The target is a SpoVT-AbrB domain-containing protein from a Planctomycetota bacterium.

Target sequence: MLSTHRLSPKNQVTIPRGRALAGSAEVSHLRGLPLMLAKPGTSERFPYVMLLTEPEMQRREQAILNDAGFTGEQKLQAITLLNGRAANMAMDAQNRIVLAQNLIEHLKLSERDVFFVDTNTALQAWNPEHYKRWAGLDEVQPPAIDLDRFLAI

Starting minibinder sequence: GLSPEKQEKVVQKLIEKTGVSEELARDITEDVAEEVEDDSTAEILQLLFEKLSSEFYDDITATLKLIFNFIDIYLEVKAEQ

Structure prediction before any mutation:
Amino acid sequence: MLSTHRLSPKNQVTIPRGRALAGSAEVSHLRGLPLMLAKPGTSERFPYVMLLTEPEMQRREQAILNDAGFTGEQKLQAITLLNGRAANMAMDAQNRIVLAQNLIEHLKLSERDVFFVDTNTALQAWNPEHYKRWAGLDEVQPPAIDLDRFLAI
Amino acid sequence: GLSPEKQEKVVQKLIEKTGVSEELARDITEDVAEEVEDDSTAEILQLLFEKLSSEFYDDITATLKLIFNFIDIYLEVKAEQ
């Protein structure tokens, strides 16, 4: 599901409940991880935020801890990095969060619109203009859409 | 930072070890050489994680493996005479 929501003056935004949140009986907070995503076929990168439930955050941490390709020190450094970067944002009964200031800065949300992309295991938050550029939706003559790539959310 | 000669050495070693594109290898080497003053592993990791994150693979583990390979190479080359 794709939807645009507006930040209130207090930086509050309603989180769309879709597949990413459907498997969680009670979600009391979201972890927000500031990340970058490359435009397919280019080196151009755009900021987005991965919004995760605690079980999904823990699953990614366990993938690092269980990977034999990391030393013990690297595992500690990686887990420390992830937890230090991930915002913790309480979610209320109306599915609203106060979007953390560092995430607003990361997304460059001067226009105060947040674009949400629901994936199966995470919710993505984007600056709408960055998403349009990442997806090629602002091109005058976009190339023929590769449906497999476009539909791989 | 790091001399242009040593930056080139880091770039070539990173390409050899990881198979990343030359453009990417140069981009991250130049950013680290320009922005990280004290060669702190923690600062390099933080800088490159923000820059590279999981976007290439949608896989945080793969991104971190690239970054740790870079850190090892960068610090080794910088320590050379």

All structures and binding effects described here are computed, and none is measured.

## Mutant 1: F68E

F68E is predicted to weaken binding greatly. In the starting design, the first baseline, F68 of binder helix 4 rests against target F70, Q74 and Q77. With glutamate there, the binder cannot be placed reliably. A charged carboxylate is probably a poor replacement for a broad nonpolar ring on this surface.

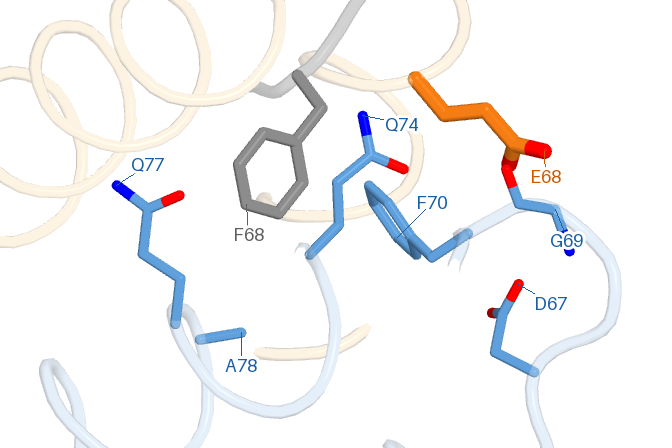
F68E near target F70, Q74 and Q77, with the old side chain in gray, the new one in orange and target residues in blue. Throughout, dashed lines are the polar contacts of just the one model drawn; the text counts only contacts that most of the models share.

## Mutant 2: Y57D

Y57D is predicted to be harmless, but offers no gain and is not kept. Neither tyrosine nor aspartate at this binder loop position makes lasting contact with the target, which may explain why such different side chains are interchangeable.

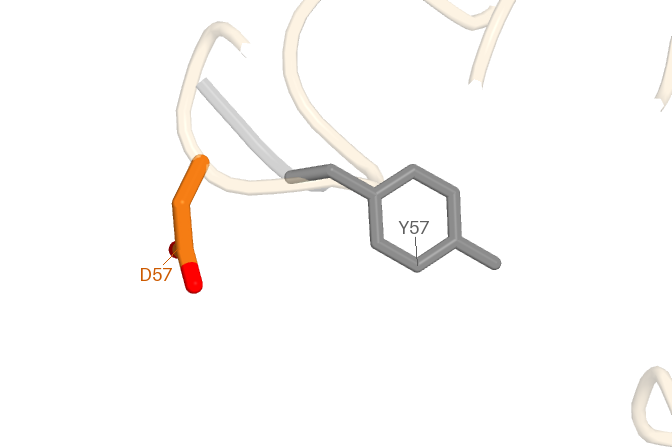
Y57D, with no target residue near enough to draw.

## Mutant 3: S54I and F68Y

With S54I and F68Y, computed binding goes down. Binder loop residue 54 only grazes the target, at M36 before and at L35, M36 and Y48 afterward. Binder Y68 still lies against target F70 and Q74, and adds hydrogen bonds to Q77 and the Q74 backbone. Elsewhere, binder E55 loses its salt bridge to target R45. The new hydrogen bonds do not ensure a net gain, and the loss cannot be assigned to either substitution.

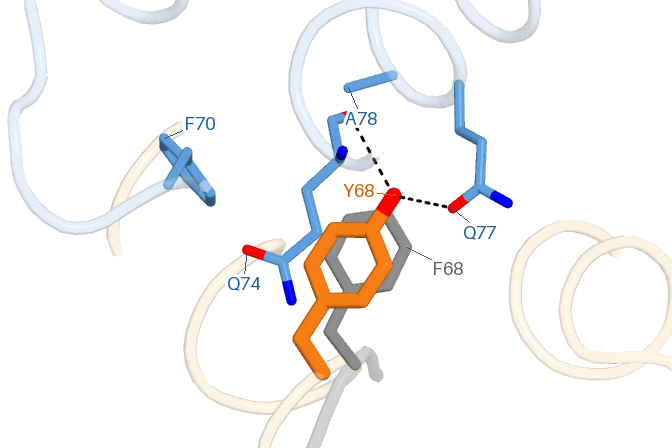
F68Y beside target F70, Q74, Q77 and A78.

## Mutant 4: Q46D and K51L

Q46D and K51L, both in binder helix 3, together give higher predicted affinity. D46 retains the glutamine's contact with target L81 and adds a salt bridge to R85. Binder K51 holds a positive charge close to target R45; leucine removes that charge and hydrogen-bonds to R45 through its backbone. Both changes plausibly suit these arginines, although their shares are not separated. This mutant becomes the baseline.

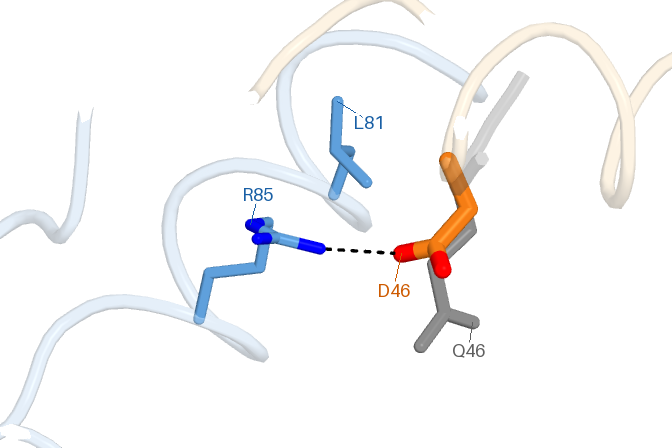
Q46D beside target L81 and R85.

## Mutant 5: F49Y and L51D

The combination of F49Y and L51D is predicted to be harmful. F49, in binder helix 3, sits among target L35, L81, L82 and R85, and tyrosine keeps these contacts except for L82. Binder D51 preserves the backbone hydrogen bond to target R45. New contacts from binder S54 to target R45 and binder F68 to target Q77 do not compensate. A hydroxyl may fit poorly among the leucines, but this pair alone cannot establish that.

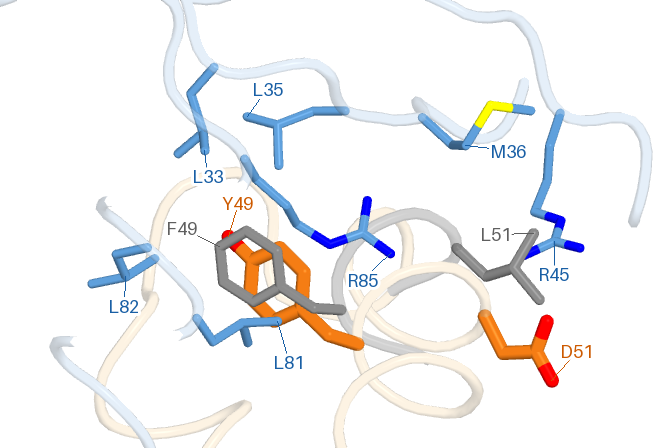
F49Y and L51D with target L35, M36, R45, L81, L82 and R85.

## Mutant 6: F49L

Predicted affinity is much lower with F49L. Of the target residues surrounding the binder's phenylalanine, leucine reaches only L81, giving up L35, L82 and R85. The nearby binder loop also changes partners, with F56 and Y57 replacing I60 and D58 at target L82 and M50, respectively. Nonpolar character alone seems insufficient at position 49, where the size and flat shape of the ring probably matter.

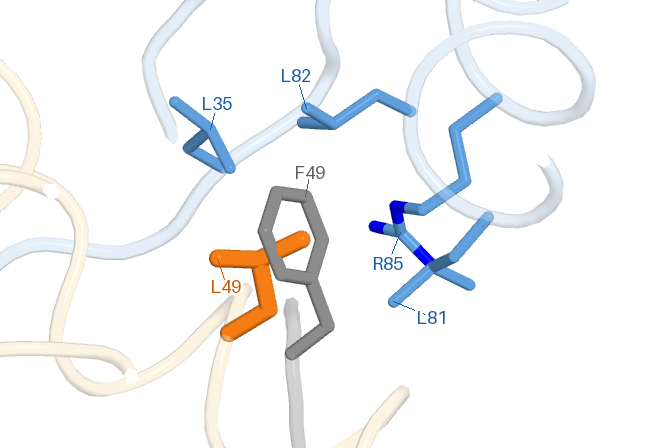
F49L with target L35, L81, L82 and R85.

## Mutant 7: F68L

F68L lowers computed binding. In the baseline, binder F68 contacts target F70 and Q74, whereas leucine leaves F70 and meets Q74, Q77, A78 and L81. Binder T61 and K65 gain contacts, but helix 3 loses those from L45 to target Q77 and F49 to target L82, along with the salt bridge from E50 to target R85. The aromatic ring may help seat the binder so that both helices engage well.

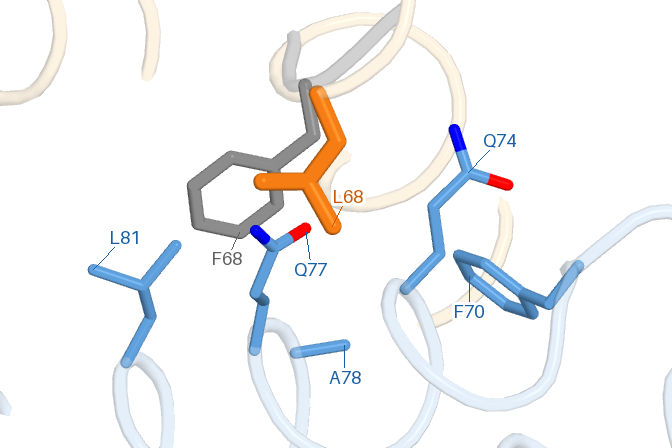
F68L with target F70, Q74, Q77, A78 and L81, the old binder superimposed on the new pose.

## Mutant 8: E23Q and E55R

E23Q combined with E55R is predicted to weaken binding. E23, in binder helix 2, hydrogen-bonds to the side chain and backbone of target S43, and binder loop residue E55 forms a salt bridge with target R45. Neither replacement keeps a stable contact. Losing acidic groups and adding a positive charge near R45 is a plausible cause, though the two effects cannot be told apart.

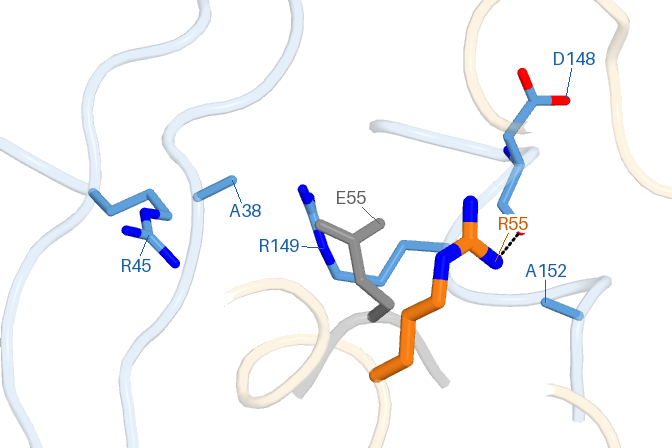
E55R with target A38, R45, D148, R149 and A152.

## Mutant 9: L24K and L64I

Computed binding falls sharply with L24K and L64I. In the baseline, L24 of binder helix 2 only brushes target R45, while L64 of binder helix 4 nestles against target I64, F70 and A78. The mutant has no dependable bound arrangement. Lysine could repel R45 or disturb the binder's fold, and isoleucine, branched near the backbone, could fit the nonpolar patch badly. Either or both may be responsible.

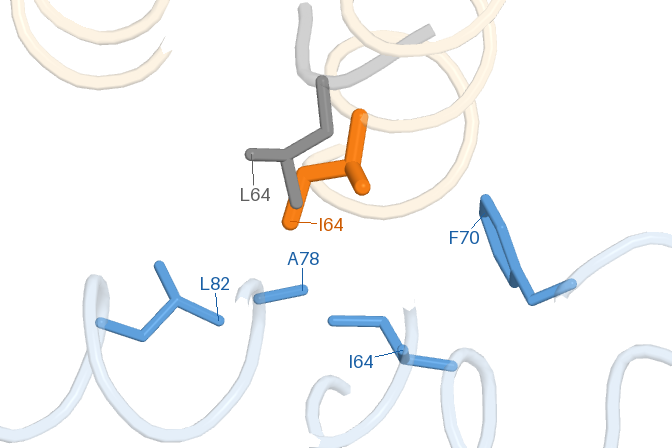
Binder L64I with target I64, F70, A78 and L82.

## Mutant 10: F68D

F68D is predicted to be very harmful. The binder gives up the ring that lies against target F70 and Q74, and its position on the target becomes uncertain. As with glutamate, an acidic side chain appears unable to replace this packing, and aspartate offers even less nonpolar surface.

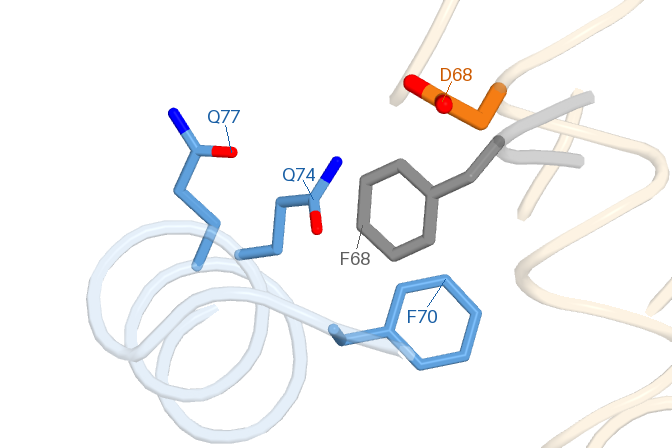
F68D near target F70, Q74 and Q77.

## Mutant 11: L45H and L64Y

L45H and L64Y leave predicted affinity about the same and are not adopted. In binder helix 3, H45 keeps the leucine's contact with target L81 but loses Q77. Binder Y64 meets the same target residues as leucine: I64, F70 and A78. Binder D46, I60 and T61 gain contacts, while F49 loses target L81 and R85 and E55 loses its salt bridge. Position 64 can apparently accommodate a larger ring, although opposing effects of the two substitutions could be cancelling.

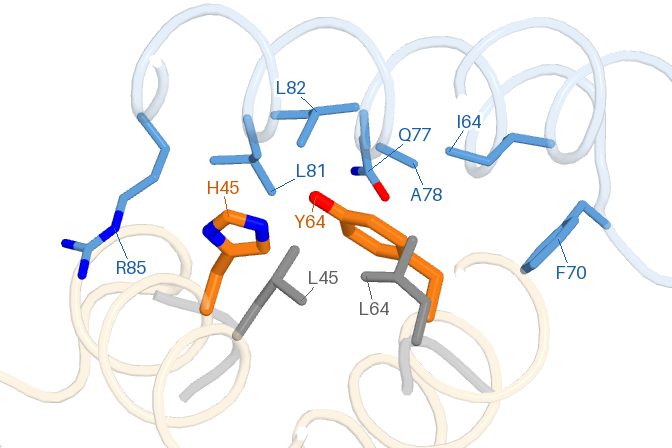
Binder L64Y and L45H with target I64, F70, Q77, A78, L81, L82 and R85.

## Mutant 12: F68S

With F68S, computed binding goes down steeply. The binder's contacts from F68 to target F70 and Q74 give way to a complex with no reliable geometry. Since serine is uncharged, negative charge is unlikely to be the whole explanation for the glutamate and aspartate results. Loss of the large nonpolar ring is common to them all.

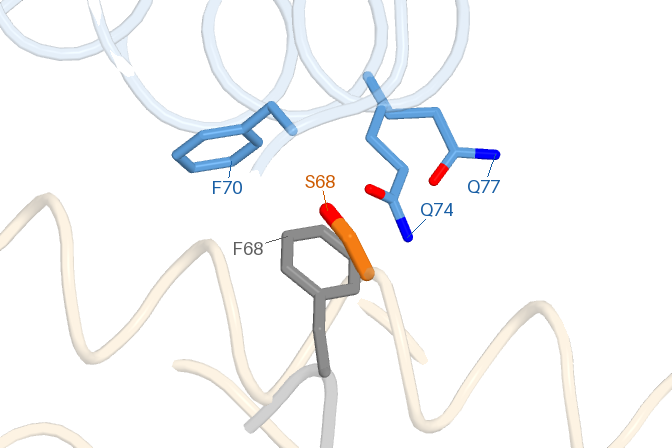
F68S near target F70, Q74 and Q77.

## Mutant 13: L51D

On its own, L51D has little effect on predicted affinity, and leucine stays. The backbone hydrogen bond from binder L51 to target R45 is replaced by glancing contacts with M36 and R45, while binder S54 comes against R45. Leucine is evidently not essential here. The result also points to F49Y as the likely cause of the decline in mutant 5, which shares this baseline.

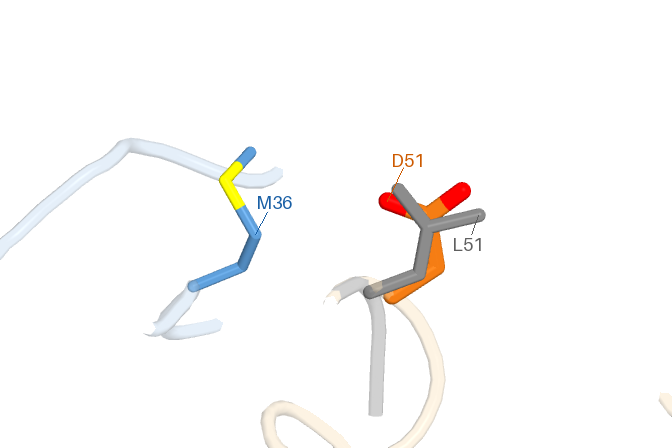
L51D beside target M36.

## Mutant 14: I60K

I60K is predicted to weaken binding severely. From the loop preceding helix 4, binder I60 leans on target R60 and L82, and with lysine no trustworthy placement is found. A positive charge beside an arginine, in otherwise largely nonpolar surroundings, is probably costly.

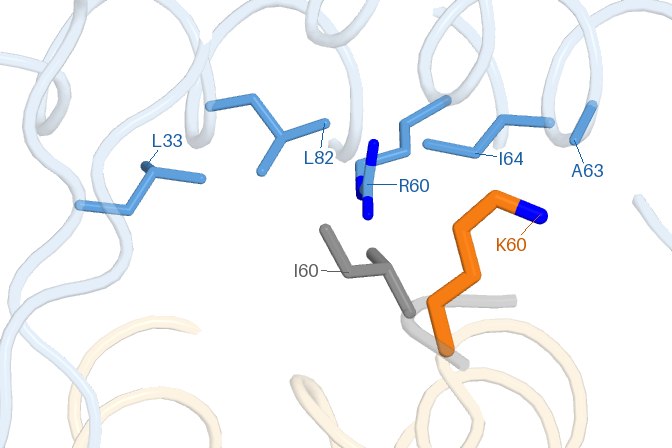
Binder I60K with target L33, R60, A63, I64 and L82, the mutant superimposed on the earlier design's pose.

## Mutant 15: D31N

D31N is predicted to strengthen binding. In binder helix 2, aspartate has no persistent target contact, and asparagine only skims target R45. Binder E50, L51 and S53 gain contacts with target L35, R45 and Y48, respectively. Binder S54 and D58 lose theirs with target L37 and M50, and the salt bridge from binder E55 to target R45 disappears. These contacts do not clearly explain the gain. D31N joins Q46D and K51L in the baseline.

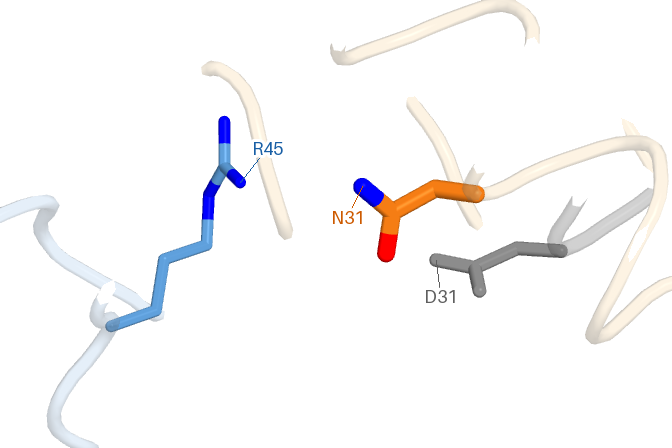
D31N beside target R45.

## Mutant 16: I60F

Computed binding goes up with I60F. In the current baseline, binder I60 touches only target I64, whereas phenylalanine settles among target L33, M50, L52, R60 and L82. The binder shifts as well: its D58 backbone hydrogen-bonds to target R60, and its D59 and T61 reach target A63 and I64. Binder S53 loses its links to target M36 and Y48, and T61 leaves target D67. The ring probably fills a nonpolar pocket that isoleucine underfills and lysine suits poorly. I60F is carried forward.

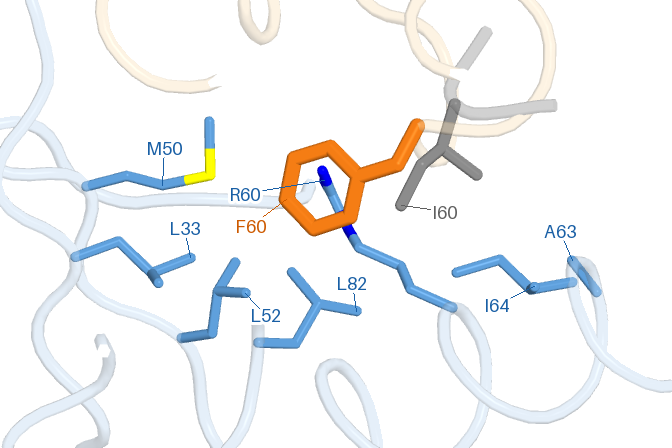
Binder I60F with target L33, M50, L52, R60, A63, I64 and L82.

## Mutant 17: T61A

Predicted affinity is lower with T61A. At the start of binder helix 4, threonine contacts target A63, I64 and F70, while alanine reaches only F70. Binder D59 also loses target A63, and added packing between binder E50 and target R85 does not offset the losses. Alanine seems too small to cover this patch, so threonine is retained.

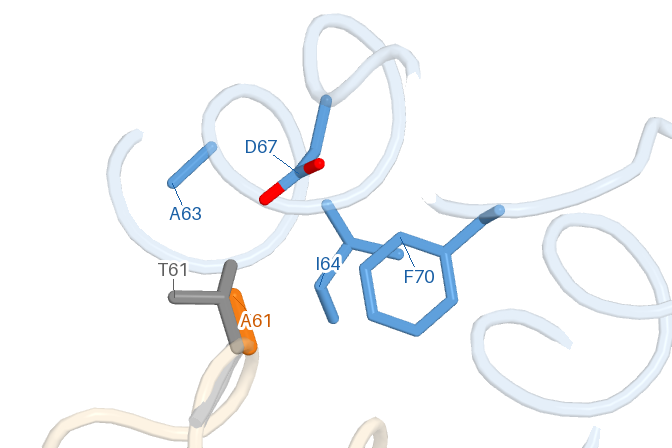
T61A with target A63, I64, D67 and F70.

## Mutant 18: V11T

V11T leaves computed binding essentially unchanged and is not kept. Position 11, in binder helix 1, has no sustained target contact with either side chain. Threonine resembles valine in shape, which probably limits any indirect effect.

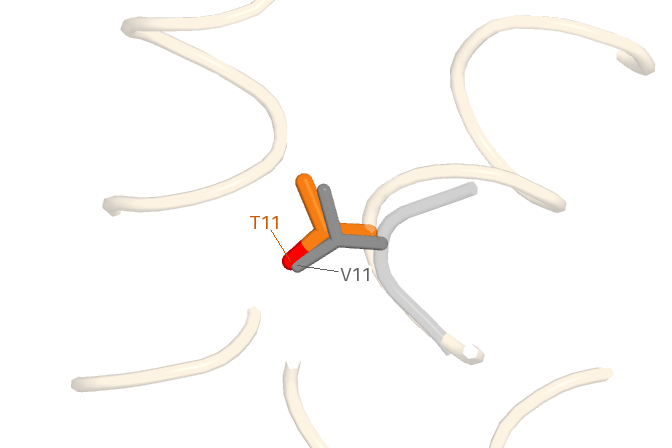
V11T, with no target residue close enough to be shown.

## Final design and target preferences

The best design is mutant 16, which carries D31N, Q46D, K51L and I60F. Its predicted binding is much stronger than that of the starting design, and its interface is modelled with confidence.

Final sequence: GLSPEKQEKVVQKLIEKTGVSEELARDITENVAEEVEDDSTAEILDLLFELLSSEFYDDFTATLKLIFNFIDIYLEVKAEQ

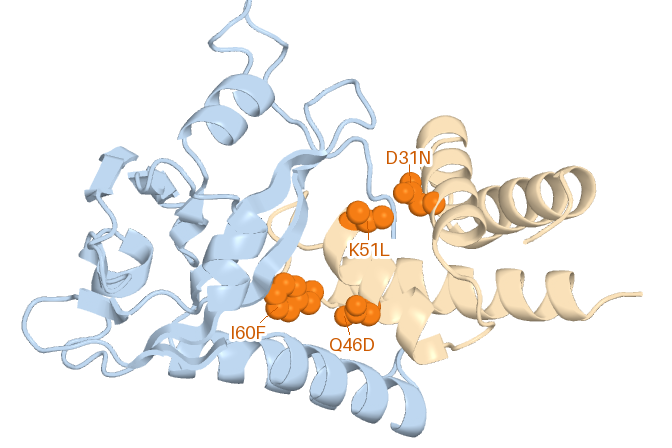
The final complex, with the target in pale blue, the binder in pale orange and side chains that differ from the start as orange spheres.

The predictions favor an interface anchored by phenylalanines at binder positions 49, 60 and 68. F49 lies among target L35, L81, L82 and R85; F60 occupies the pocket of target L33, M50, L52, R60 and L82; and F68 covers target F70, Q74 and Q77. Between the last two, binder T61 and L64 cover the patch around target I64 and F70. Position 61 appears to need more bulk than alanine, while position 64 accepts leucine or, at least alongside L45H, tyrosine.

Around this core, the predictions favor acidic or neutral groups facing the target's arginines. Binder D46 and E50 pair with target R85 and binder D27 with target R45, while binder K65 complements target D67. More negative charge is not always better: asparagine is preferred to aspartate at binder position 31, and aspartate adds nothing over leucine at 51.

The predictions argue most strongly against acidic or small polar residues at binder position 68, lysine at 60 and leucine at 49. Leucine at 68 and, probably, tyrosine at 49 carry smaller costs. Positive charge near target R45 also looks unfavorable, though that evidence comes only from paired substitutions.